Researcher: The target is a bacterial single-stranded DNA-binding protein. The site lies mostly on its beta strands and their connecting loops, and the binder is a 91-residue helical miniprotein.

Target: MDLNKAYILGRLTADPQLRSTKAGQSVAVFSVATNRVWTDKENKKQEAVEFHNIVVWGRQAEVASKFLLKGQMVLIEGRIQTRSYDGKDGAKRYVTEIVAERVQFGPKAGGSGGSVPSEERTPASGSKAPEVEEIPTINIDDDIKEEDLPF

Starting binder: NVEELRRAIDELISRISRLMLDLQFLYIEHREDGNPELYDKAMEAKDETKRRMEEELRGIRNEDDLRRAVRVFREMLRELREKLEEIEAAQ

Structure prediction before any mutation:
């Protein structure tokens, strides 16, 4: 009994795309960006962005494409799938995909569930206009260090 | 200014990402029962574009790098759109 599990927490780079295969199965694809920040041995802040290929099948694909938007935080629990293709130089190349088994949506801006923190009376409209999530890097308010991750 | 450049980069990443997903769909849907050379070409274009984006973003240190990234991403978008059209015409 083997284990193949991967967890990716990050933000979508574009809205998911949903299509049906010839066999009639729904499939959604999207890319999730993760940002890693660290301090090197010269005390300089370093940053790397990585894009992860996410594939979702079936009913979850329909749900993901309906509710996920560019810039939204998502937790993907899935399995690693490595594909190969022949490159134009004749070398075999490898691509890694995450086939999602569970998609967990991040907190919605402004409490889309209708609840408001009682002390602040923050309106649900505290969400920004949905047009401008433009920066792929982690902003100062999302500065989560590796040691602070739940796992 | 810097904020305009960052917004342009984010929009370009989004547009490139959508084209990369189109290429991925062609591979997923057709490779096994179609011409594998054609759909391997689609996956190669997607994979190369992903690597180029990651490298360019890693190299951003100042405003001049942001301007370079905008130019590089605009060229990537153009090239990727042409590649997708070429592949769609050949299937």
């Amino acid at each position: 009994m083997d284990l193949n599990k991967a967890y990716i927490l990050g933000r979508l780079t574009a809205d998911p795309q949903l299509r049906s295969t010839k066999a009639g199965q729904s499939v959604a694809v999207f890319s999730v960006a993760t940002n890693r920040v660290w301090t090197d041995k010269e005390n300089k802040k370093q940053e790397a962005v990585e894009f992860h290929n996410i594939v979702v099948w079936g009913r979850q694909a329909e749900v993901a494409s309906k509710f996920l938007l560019k810039g939204q935080m998502v937790l993907i629990e899935g399995r690693i799938q490595t594909r190969s293709y022949d490159g134009k130089d004749g070398a075999k190349r490898y691509v890694t995909e995450i086939v999602a088994e569970r998609v967990q949506f991040g907190p919605k801006a402004g409490g889309s569930g209708g609840s408001v923190p009682s002390e602040e009376r923050t309106p649900a409209s505290g969400s920004k206009a949905p047009e401008v999530e433009e920066i792929p890097t982690i902003n100062i308010d999302d500065d989560i260090k590796e040691e602070d991750l739940p796992f | 200014n810097v904020e305009e450049l960052r917004r342009a980069i984010d929009e370009l990443i989004s547009r490139i990402s959508r084209l990369m997903l189109d290429l991925q769909f062609l591979y997923i849907e057709h490779r096994e029962d179609g011409n594998p050379e054609l759909y391997d070409k689609a996956m190669e274009a997607k994979d190369e574009t992903k690597r180029r984006m990651e490298e360019e973003l890693r190299g951003i240190r100042n405003e001049d790098d942001l301007r370079r990234a905008v130019r590089v991403f605009r060229e990537m978008l153009r090239e990727l759109r042409e590649k997708l059209e070429e592949i769609e015409a050949a299937q």

Modeller: Every structure and effect on binding here is a computational judgment from a predicted interface, not a measurement. Each step makes one substitution in the parent, the best binder so far.

Researcher: Suppose D47I enters helix 2. What happens to binding?

Modeller: It probably weakens sharply. Binder Asp47 hydrogen-bonds to target Tyr85 and rests against Tyr85 and Val95. Isoleucine keeps the packing but cannot make that bond. The binder shifts, also losing bonds to the target backbone at Ser84 and Asp86, so aspartate seems to help position it.

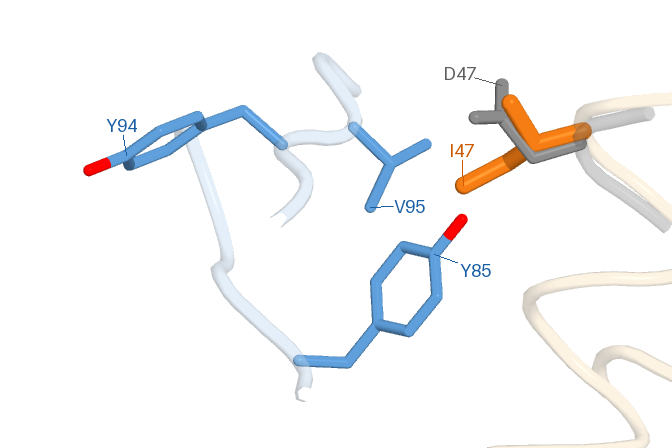
D47I, with the old side chain gray, the new one orange, and target Tyr85, Tyr94 and Val95 blue. In every panel, a dashed line is a polar contact in that particular model; the text goes by what most predictions agree on, which may be fewer bonds.

Researcher: Is M43I, a turn earlier, worth pursuing?

Modeller: Not for binding, which is predicted to stay about level. Isoleucine covers target Tyr85 and Val95 as methionine does, apparently an adequate hydrophobic replacement, though the pose and some hydrogen bonds change.

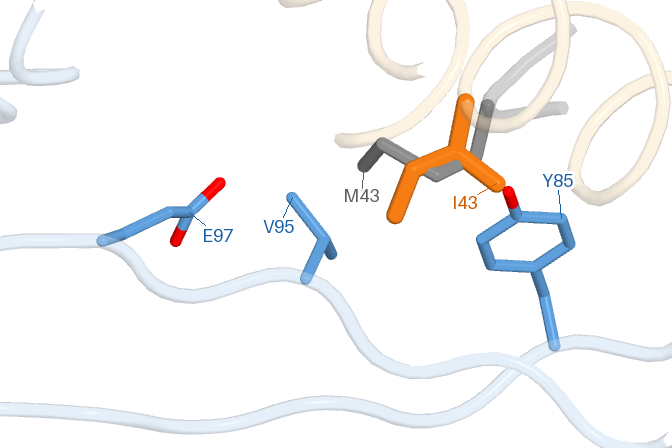
M43I beside target Tyr85, Val95 and Glu97.

Researcher: Which way does R7I, in helix 1, shift affinity?

Modeller: Likely neither way. Neither arginine nor isoleucine holds a steady contact with the target here.

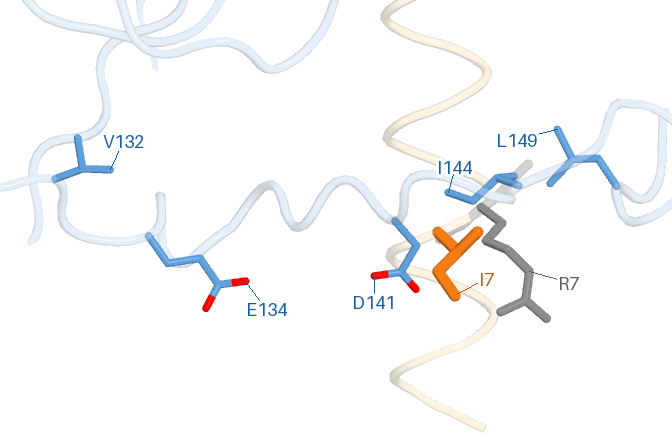
R7I with target Val132, Glu134, Asp141, Ile144 and Leu149.

Researcher: What's I13V likely to do?

Modeller: Likely diminish binding. Binder Ile13, in helix 1, touches target Thr13 and Phe51. Valine, a carbon shorter, reaches only Phe51 in a shifted pose, suggesting that spanning both matters.

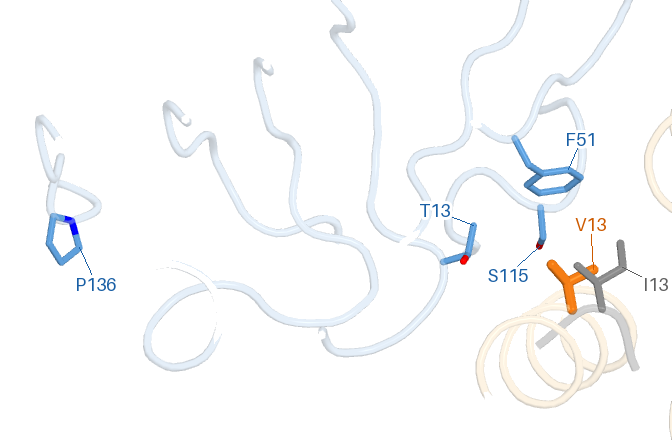
I13V near target Thr13 and Phe51.

Researcher: Suppose helix 1 takes L21K. What follows?

Modeller: Binding probably becomes far weaker. Binder Leu21 lies against target Gln17, Val29 and Phe30. The lysine variant has no reliably predicted placement, so its contacts are unknown, but burying a charge against these strands may be costly.

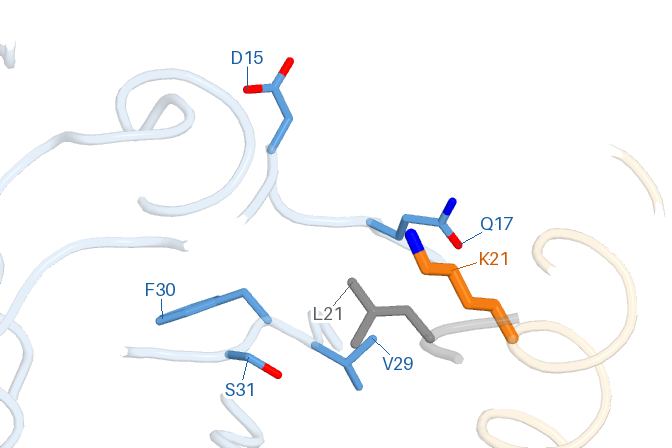
L21K with target Gln17, Val29 and Phe30.

Researcher: Is R6F worth pursuing?

Modeller: No, it is predicted to bind worse. Neither side chain steadily touches the target from this spot early in helix 1, so the contacts don't explain the loss.

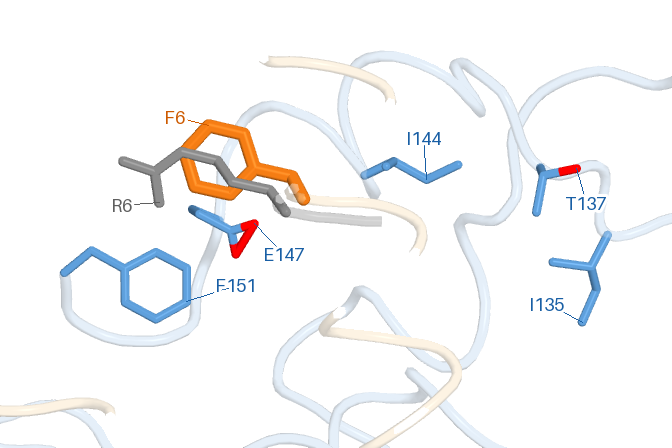
R6F with target Ile135, Ile144 and Phe151.

Researcher: Predict how K83R, in helix 3, moves affinity.

Modeller: Upward, most likely, and this variant becomes the parent. The lysine has no lasting target contact, while the arginine sits near target Lys88. As the pose shifts, binder Arg31 approaches target Arg83, and binder Tyr27 loses its bond to the target's Ser84 backbone. Like charges normally repel, so these contacts leave the gain unexplained.

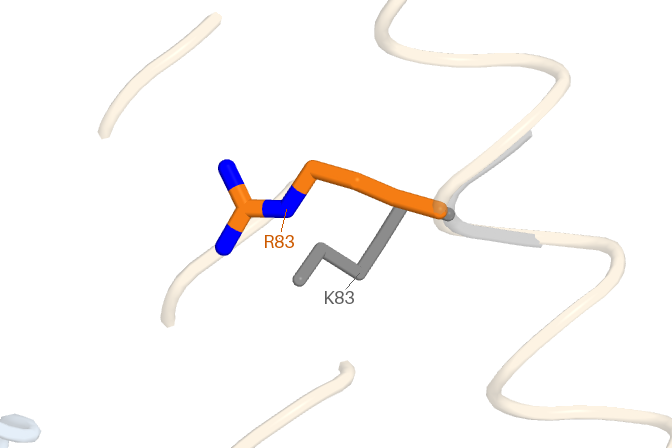
K83R, with the old binder laid onto the new pose and no target residue close enough to draw.

Researcher: What's E54R likely to do in helix 2?

Modeller: Likely diminish binding greatly. Binder Glu54 fits against target Glu50 and Phe51 and hydrogen-bonds to the Phe51 backbone. Arginine might seem a better neighbor for Glu50, yet the variant finds no dependable pose. Glutamate's backbone bond may matter more than the nearby like charge.

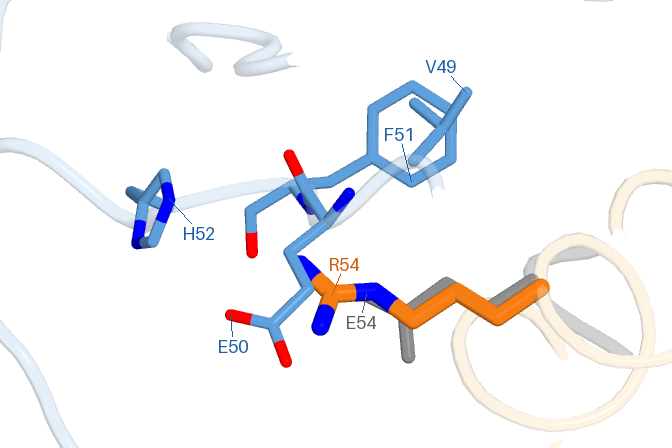
E54R laid onto the parent's pose, beside target Val49, Glu50, Phe51 and His52.

Researcher: If L66Y goes into helix 3, what happens?

Modeller: Probably little change in binding. Binder Leu66 touches target Ile144, outside the main site, and tyrosine has no regular partner. That contact looks dispensable.

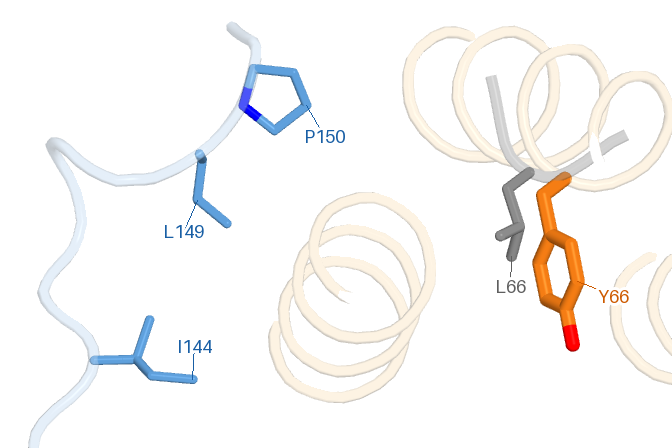
L66Y with target Ile144, Leu149 and Pro150.

Researcher: Does F25A merit pursuing?

Modeller: No, predicted binding is far worse. From helix 1, binder Phe25 spreads across target Gln17, Leu18, Arg19, Val27 and Val29. Alanine retains only Arg19, and binder Arg18 loses its backbone hydrogen bond with target Gln17. A new salt bridge from binder Glu29 to target Arg19 apparently cannot replace the ring's broad packing.

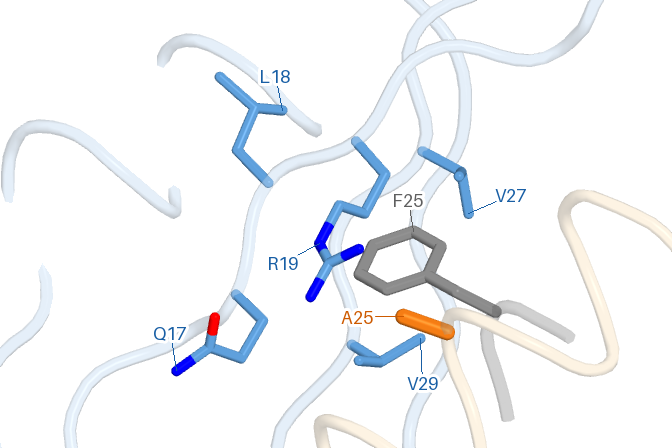
F25A against target Gln17, Leu18, Arg19, Val27 and Val29.

Researcher: In which direction does M43F take affinity?

Modeller: Steeply downward, by prediction. Methionine lies on target Tyr85 and Val95, whereas phenylalanine meets Arg93, Tyr94 and Val95. Binder Asp47 loses its bond to target Tyr85, and binder Glu44 its bond to the target's Lys88 backbone. The rigid, bulky ring plausibly pushes these surfaces out of alignment.

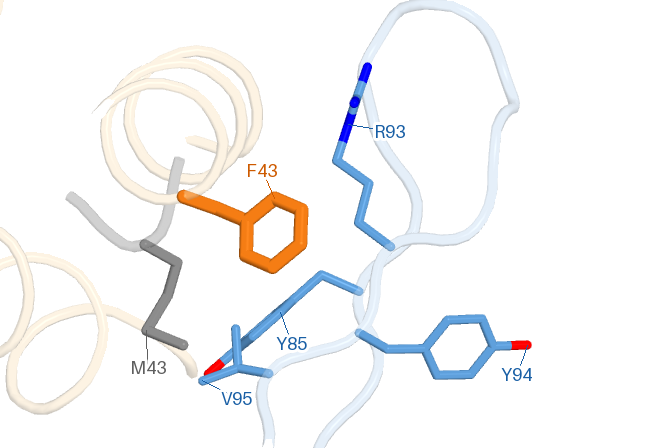
M43F among target Tyr85, Arg93, Tyr94 and Val95.

Researcher: What should I expect from D22S, in helix 1?

Modeller: Likely no real effect on binding. Binder Asp22 forms a salt bridge with target Arg19, while serine only grazes target Gln17. The bridge may add little because water competes for both charges.

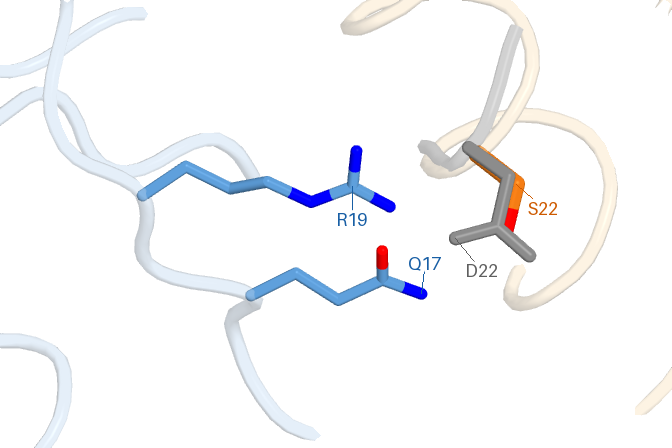
D22S near target Gln17 and Arg19.

Researcher: Suppose the next step puts L12W into that helix.

Modeller: Binding probably stays much the same. Leucine contacts target Ile135, and tryptophan just brushes target Leu149 in an altered pose. Both partners lie outside the main site, where added bulk seems to buy nothing for this position.

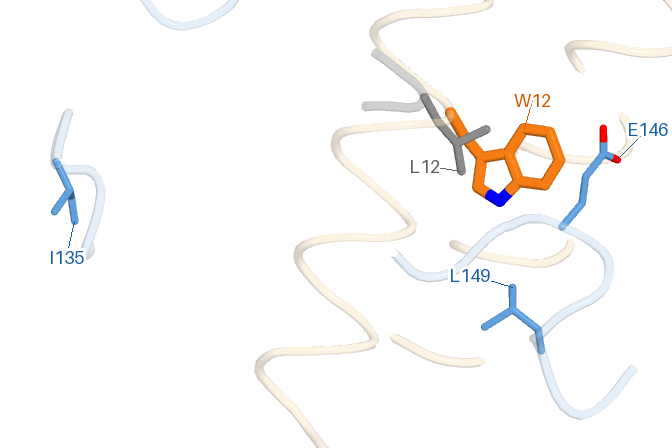
L12W with target Ile135, Glu146 and Leu149.

Researcher: Is the L21Q variant worth pursuing?

Modeller: Yes, it is predicted to bind better, and it becomes the parent, retaining K83R. Glutamine gives up leucine's contact with target Phe30 but still nestles against Gln17 and Val29. It adds hydrogen bonds to target Gln17 and the backbone of Asp15 and Val29. Its neutral amide both donates and accepts hydrogen bonds, which may explain why it suits a place where lysine, a charged donor, does not.

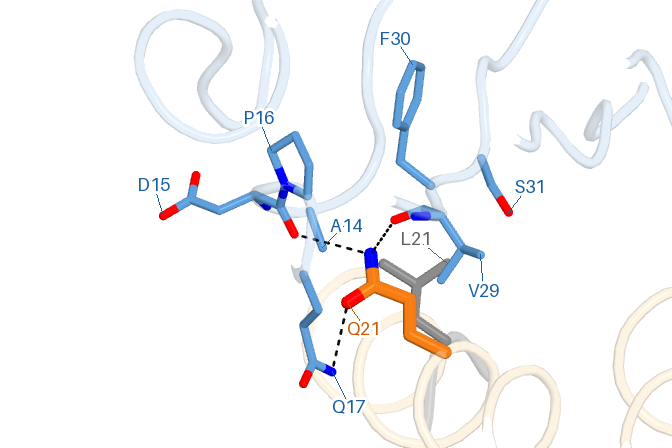
L21Q among target Asp15, Gln17, Val29 and Phe30.

Researcher: Which way does L57V, in helix 2, move affinity?

Modeller: Neither way appreciably, as modelled. Leucine touches target Val49 and Phe51, and valine only Val49. Other binder residues also cover Phe51, perhaps cushioning the loss.

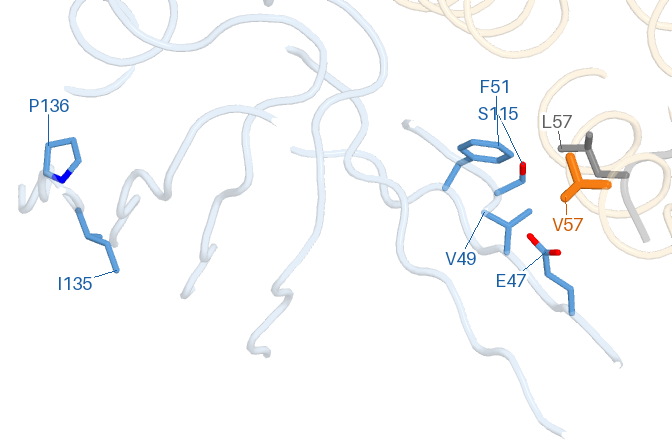
L57V near target Val49 and Phe51.

Researcher: What's F25K likely to do?

Modeller: Likely reduce binding. Of the ring's target partners, lysine keeps only Arg19. The pose moves, binder Asp10 loses its salt bridge to target Lys70, and binder Arg18 its bond to target Gln17. Binder Gln21 switches from that glutamine's side chain to its backbone. Length alone seems a poor substitute for a broad hydrophobic face.

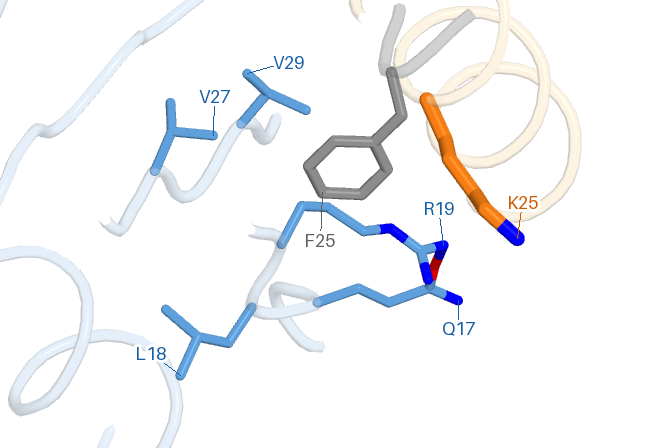
F25K with target Gln17, Leu18, Arg19, Val27 and Val29.

Researcher: Suppose M43I is introduced into the present parent. What then?

Modeller: Probably little change in binding again, so the parent stays. Isoleucine preserves methionine's packing with target Tyr85 and Val95 and adds target Arg83, while binder Tyr39 loses a bond to the target's Ser84 backbone. The two changes may offset each other.

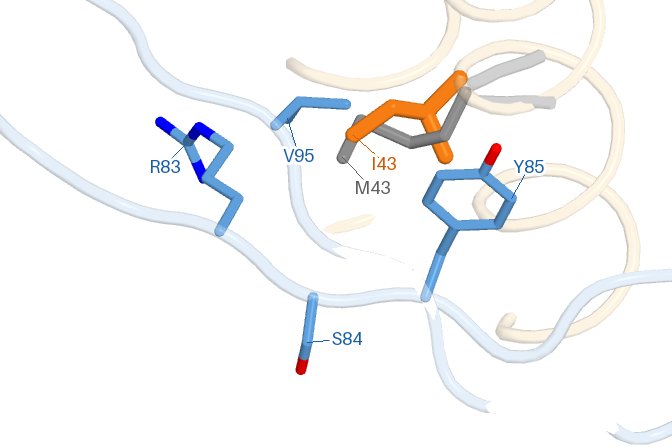
M43I beside target Arg83, Ser84, Tyr85 and Val95.

Researcher: Which design comes out best overall?

Modeller: The one carrying K83R and L21Q. Its interface is confidently modelled, and its predicted binding is far better than the starting binder's.

Final binder: NVEELRRAIDELISRISRLMQDLQFLYIEHREDGNPELYDKAMEAKDETKRRMEEELRGIRNEDDLRRAVRVFREMLRELRERLEEIEAAQ

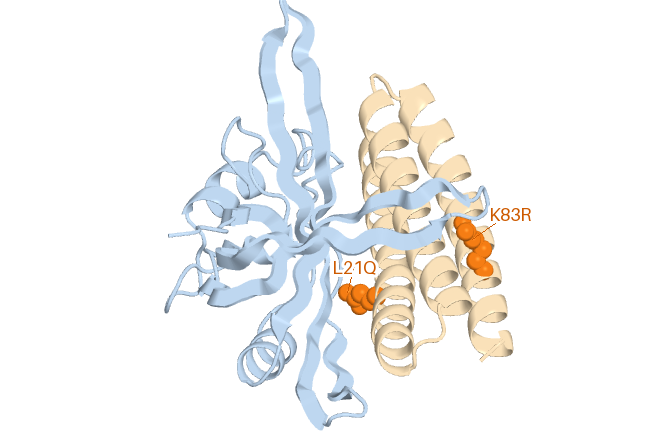
The final complex, with the target pale blue, the binder pale orange, and the L21Q and K83R side chains as orange spheres.

Researcher: What does this target want from a binder?

Modeller: On helix 1, the predictions favor isoleucine at 13 to span target Thr13 and Phe51, a neutral amide at 21 to bond with the target backbone, and a broad aromatic side chain at 25 over target Val27 and Val29. On helix 2, they favor a medium-sized hydrophobic residue at 43, aspartate at 47 for target Tyr85, and glutamate at 54 for the target's Phe51 backbone. They also prefer arginine at binder positions 6 and 83, for unclear reasons.

Binder positions 7, 12, 22, 57 and 66 appear to tolerate the substitutions tried. The predictions argue against shortening 13, placing lysine at 21, removing the ring at 25, adding one at 43, making 47 hydrophobic, or reversing the charge at 54.